Q: What surface of the target does this binder cover?

A: It covers a stretch of strands, with neighboring loops and helices, on a GNAT family acetyltransferase from Bacillales. The structures and binding outcomes here are all computed, not measured.

Q: The target sequence is: MIQLKTERCLIRPFQQSDMARFISYRNNDVWMQHQGFKGLTQSEYEQALLKPADLKTGVQLAIISQKADRLIGDLYLQTEGKSVWLGYTIHPDHARQGYASEAVLGAMDYLATQGFETIKAGIAEDNTASIELIKKLGYRFLEIEDGEAIYLYALRQVGQ

The starting minibinder, 63 residues long, is: MLTEEELDAILEEIKRIHAKFSQGKGLAASIIRKFNKATLEEKRKMVEEARETIERYLPLLEQ

What does the replacement K25R do in the binder's second helix?

A: Predicted binding is about the same. Neither version has a reliably modelled position on the target, so contacts cannot be compared. The start remains the incumbent, the best design so far.

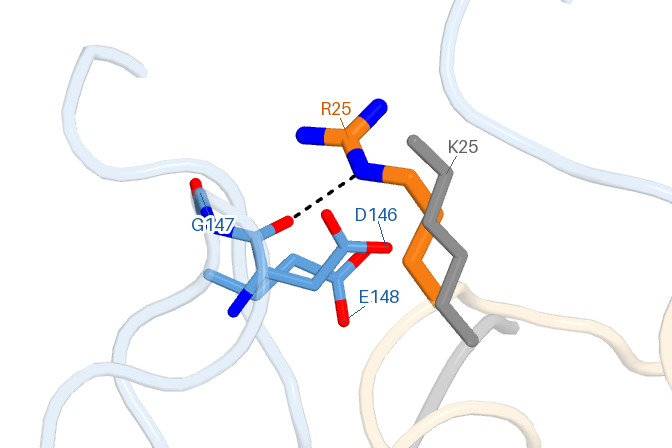
K25R beside target D146, G147 and E148, with the old side chain gray, the new one orange and target residues blue. Only one of the repeated predictions is pictured each time, with dashes for its possible hydrogen bonds; some don't hold up in repeat predictions, and the text doesn't count them.

Q: And L27H, in the same helix?

A: It is predicted to be tolerated, without a gain, and is not kept. Placement stays uncertain with either leucine or the more polar histidine.

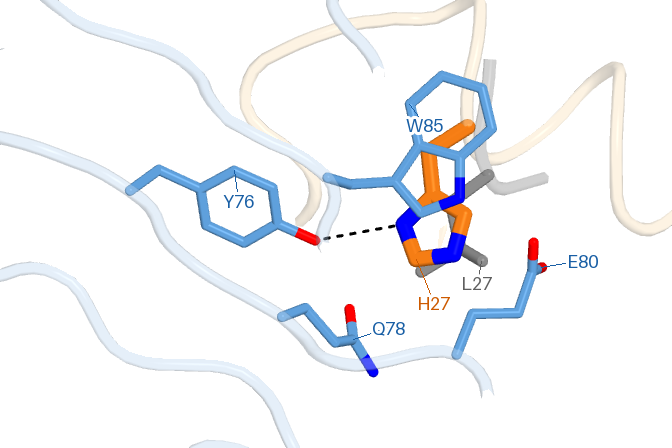
L27H with target Y76, Q78, E80 and W85.

Q: What about G24Y, in the loop before that helix?

A: Predicted affinity falls. Tyrosine may restrict a turn that glycine allows, but there is no dependable complex to support that inference.

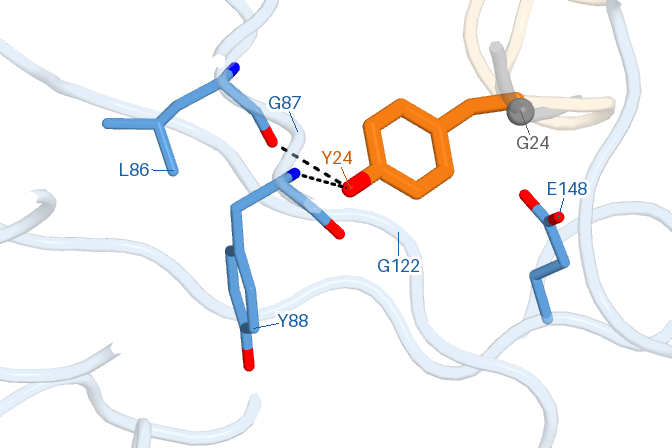
G24Y with target G87, Y88 and E148.

Q: How does S22N fare in that loop?

A: Predicted affinity is essentially unchanged, and the incumbent stays. Exchanging a hydroxyl for an amide leaves the binding arrangement unresolved.

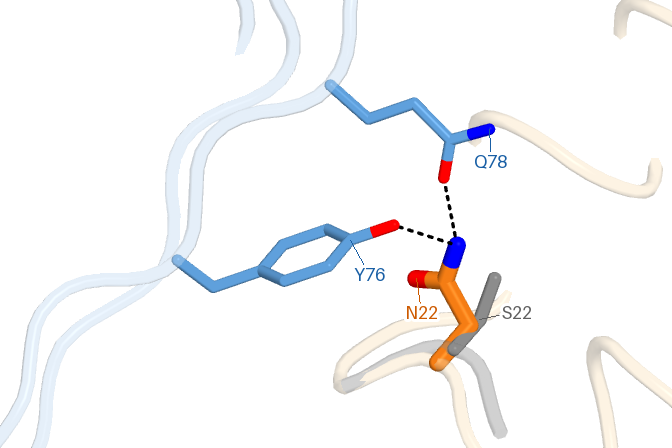
S22N with target Y76 and Q78.

Q: And K34A, in the second helix?

A: This variant is expected to be a weaker binder. Losing a positive charge could matter near acidic target residues, though no trustworthy contacts show it here.

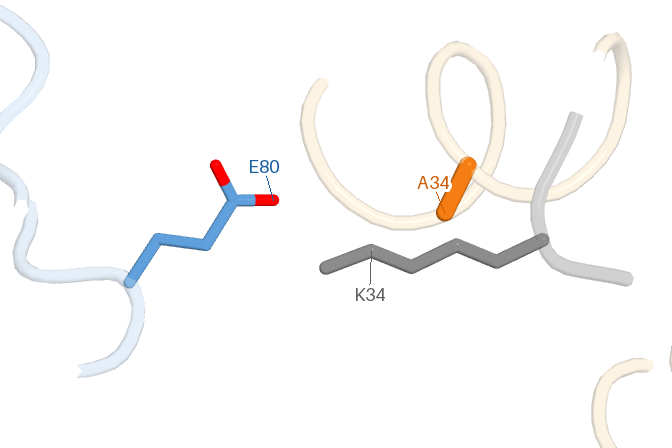
K34A with target E80.

Q: What does E52P do in the third helix?

A: Predicted binding is far stronger, and this variant becomes the incumbent. The binder now has a well-defined position, with its P52 just grazing target T57. So slight a contact hardly explains the gain; removing a negative charge or constraining the backbone may help the helix settle.

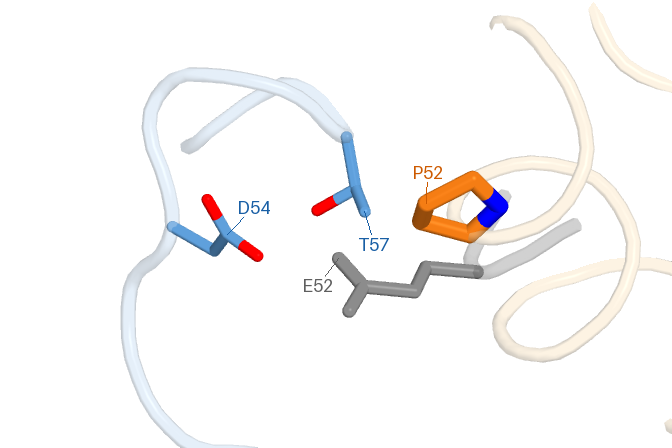
E52P with target D54 and T57.

Q: With that proline in place, what about S22G in the loop?

A: It is predicted to be very damaging. Glycine keeps serine's backbone hydrogen bond to target F37, but binder Q23 loses its bonds to target G36 and T89, and binder Y57 leaves target T57. Added flexibility may unsettle the loop in this design.

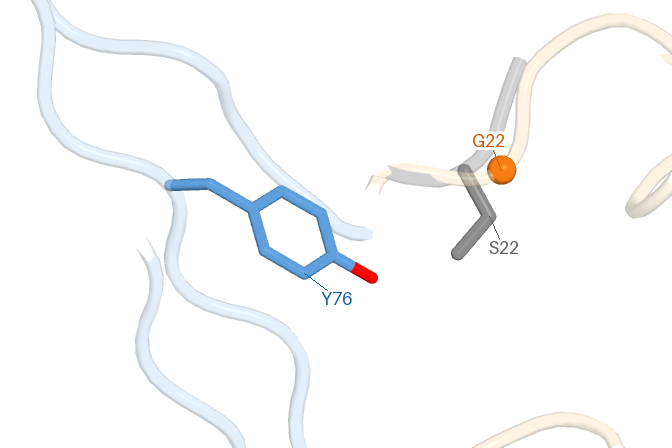
S22G with target Y76.

Q: And L60I, in the third helix?

A: Predicted affinity rises, so the replacement is carried forward. Leucine rests against target Q47 and A48; isoleucine also reaches E44, while binder Y57 gains a hydrogen bond to the backbone of target T57. Branching nearer the backbone may fit this target helix better.

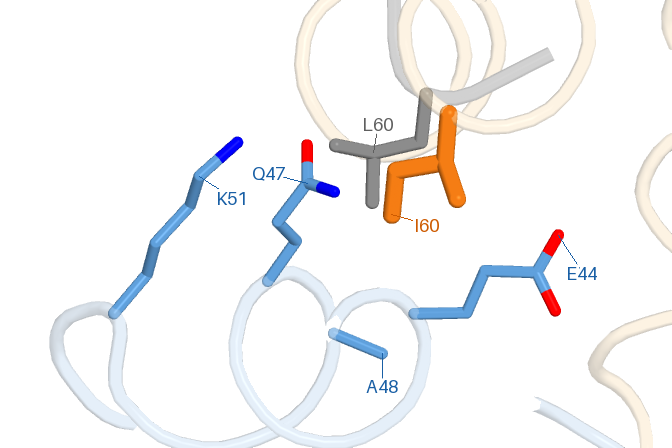
L60I with target E44, Q47, A48 and K51.

Q: What happens with R56H, one turn earlier?

A: The variant is predicted to bind more tightly and becomes the incumbent. Histidine keeps arginine's hydrogen bond to the target A48 backbone and its packing against K51 and T57, but drops the bonds to target P52 and K51.

Binder P52 now nestles against target T57, and binder T53 bonds to the backbone of target K56 and T57, although binder Y57 loses its hold on T57. The shorter side chain may let the helix sit closer.

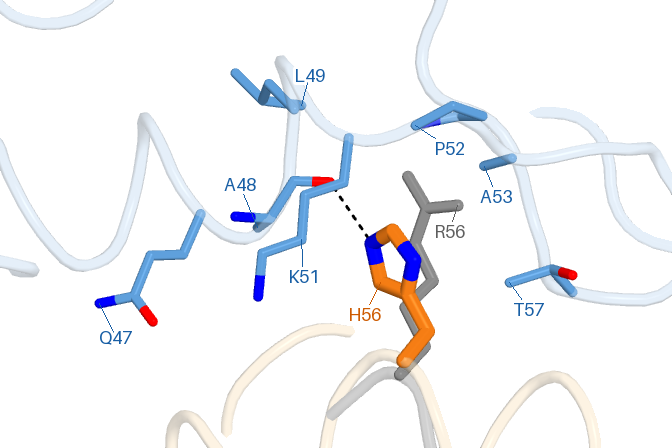
R56H with target A48, K51, P52 and T57.

Q: How about I31A, in the second helix?

A: Predicted binding is much weaker. Isoleucine only brushes target E80, and alanine makes no lasting contact. Binder L27 also loses target E80, and binder Y57 loses A48. Isoleucine's bulk may support the binder's own fold and position its neighbors.

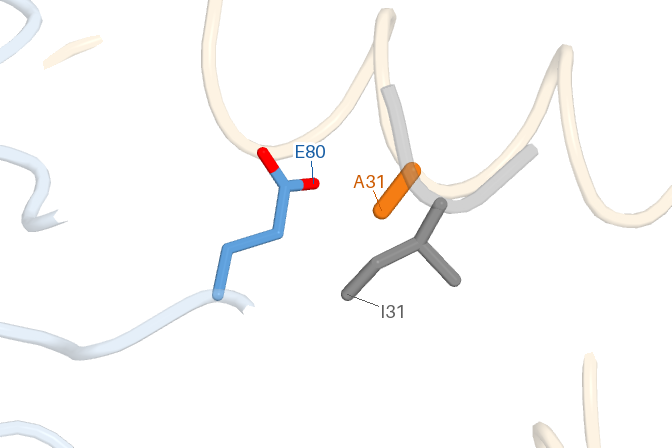
I31A with target E80.

Q: And Q23Y, in the loop?

A: It is predicted to be tolerated, leaving the incumbent in place. Glutamine hydrogen-bonds to target R26 and Q60. Tyrosine instead bonds to target D74 and lies against a broad patch including R26, F37, Q60 and Y76. Both keep the backbone bond to target G36, and the added packing may simply offset the lost polar bonds.

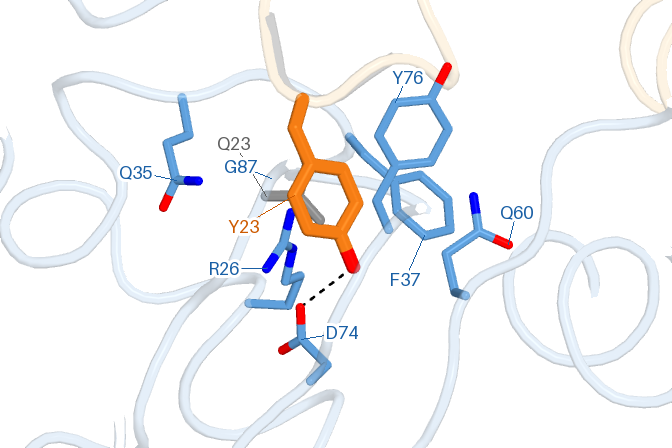
Q23Y with target R26, F37, Q60, D74 and Y76.

Q: What does K20M do in the first helix?

A: Predicted affinity falls sharply. Lysine lies against target L40 and forms a salt bridge with E44; uncharged methionine does neither. It takes over the backbone bond to target F37 from binder S22, and binder Q23 loses its bond to target R26. The charge pair probably helps align this segment.

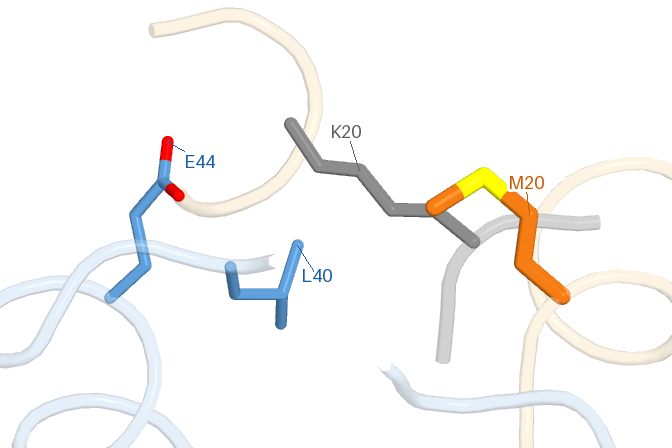
K20M with target L40 and E44.

Q: What about G26W, early in the second helix?

A: This variant is expected to be a far weaker binder. Tryptophan retains glycine's backbone bond to target E148 and adds contacts with W85, G122 and I150, yet binder L27 loses target E80. The ring may prop the helix away from its preferred seat.

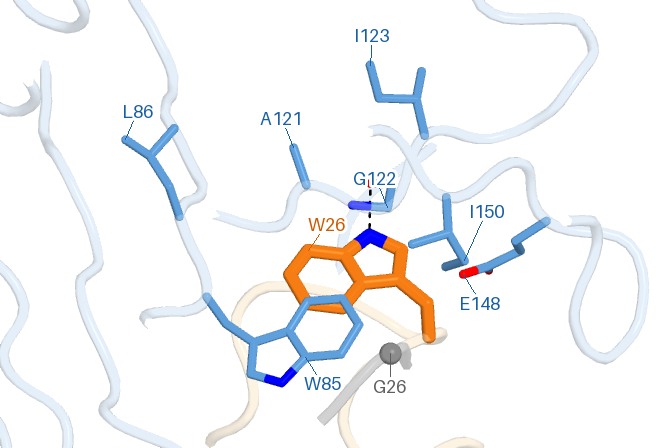
G26W with target W85, G122, E148 and I150.

Q: And Q23L, in the loop?

A: It is predicted to bind much more weakly. Leucine touches target Y76 but gives up glutamine's bonds to R26, Q60 and the G36 backbone. Unlike glutamine or tyrosine, its side chain cannot hydrogen-bond, which may leave the loop unanchored.

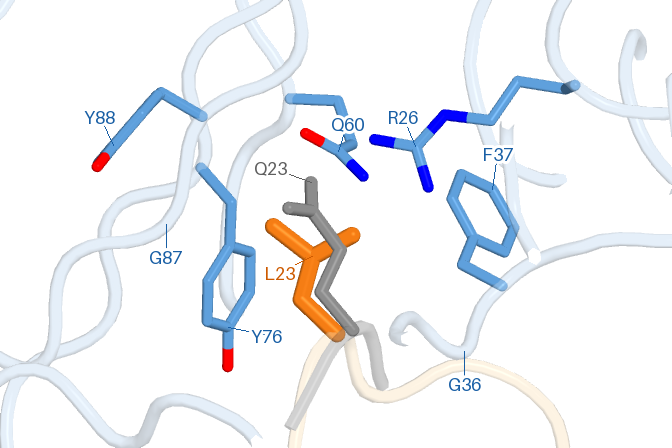
Q23L with target R26, G36, Q60 and Y76.

Q: How does F21V fare in the first helix?

A: It is predicted to be severely damaging. Phenylalanine spans target F37, L40 and A48, whereas valine reaches only F37. Binder K20 also loses target L40 and its E44 salt bridge. Valine seems too small for this hydrophobic patch.

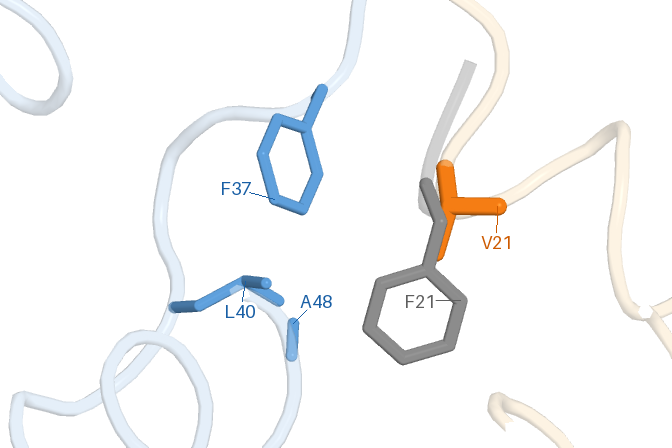
F21V with target F37, L40 and A48.

Q: What about Q23R in the loop?

A: Predicted binding is weaker. Arginine keeps a hydrogen bond to target Q60 and lies against F37 and Y76, but loses R26 and the G36 backbone bond, both of which glutamine and tyrosine retain. Its positive charge may be unwelcome beside target R26.

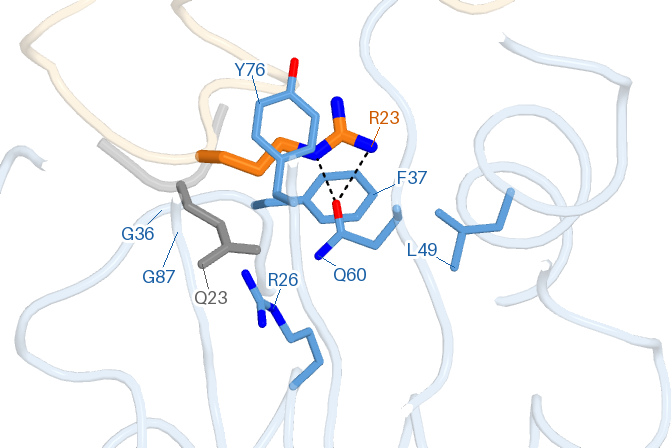
Q23R with target R26, G36, F37, Q60 and Y76.

Q: And G26F, in the second helix?

A: Predicted affinity falls steeply. The backbone bond to target E148 survives, and the ring meets W85, G122 and I150, but binder K25 and L27 lose their packing against target E148 and E80, respectively. As with tryptophan, bulk appears to displace the neighbors.

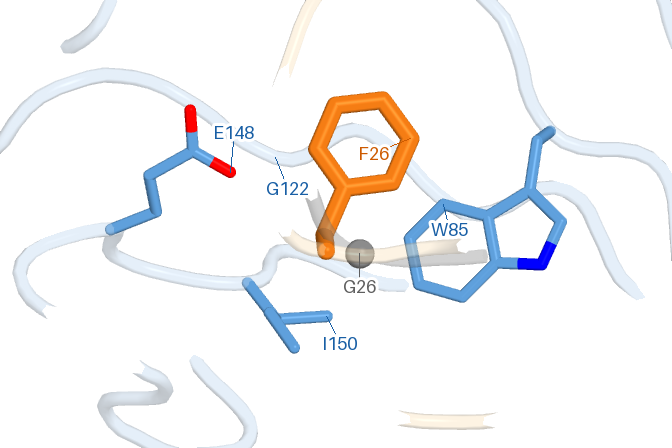
G26F with target W85, G122, E148 and I150.

Q: What does S22G do now that the incumbent also carries R56H/L60I?

A: Predicted binding is about the same, and serine stays. The backbone bond to target F37 persists, and only binder Y57's contact with target A48 is lost. This time binder Q23 keeps its bonds, so perhaps a better-seated third helix makes loop flexibility less costly.

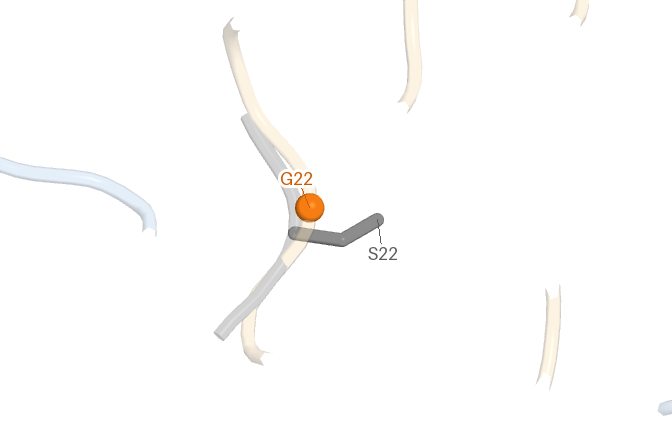
S22G, with no target residue close enough to be drawn.

Q: Which design ranks best overall?

A: The E52P/R56H/L60I variant, which is predicted to bind far more tightly than the start and has a confidently modelled interface.

Its sequence is: MLTEEELDAILEEIKRIHAKFSQGKGLAASIIRKFNKATLEEKRKMVEEARPTIEHYLPILEQ

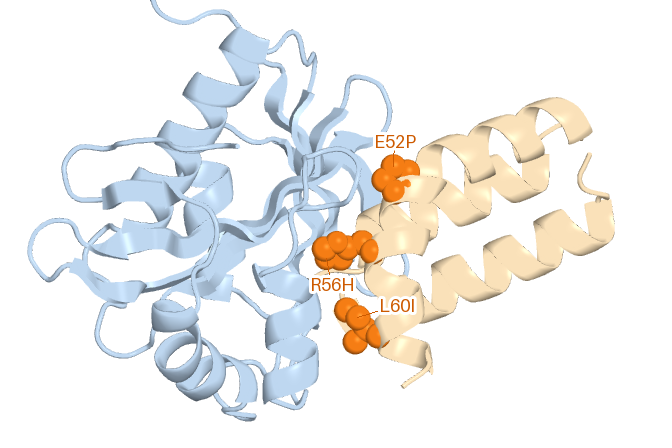
The whole complex, with the target pale blue, the binder pale orange and the E52P/R56H/L60I side chains as orange spheres.

Q: What does this target want from a binder?

A: In the first helix, the predictions favor a positive K20 facing target E44 and a large aromatic F21 across target F37, L40 and A48. In the loop, they favor backbone pairing with target G36 and F37, with an uncharged hydrogen-bonding residue, glutamine or tyrosine, at binder position 23.

The second helix does best with tiny G26 and bulky I31. Its R33 pairs with target E143 and E145, though that residue is never varied, and its K34 pairs with target E80. In the third helix, the predictions favor P52, H56 and I60 along the target surface from T57 to E44.

They argue against aromatic rings at binder position 26, leucine or arginine at 23, smaller side chains at 21 or 31, and losing the charge at 20. G24Y and K34A are also disfavored, though only assessed in the uncertainly placed start, and the cost of S22G depends on the rest of the binder.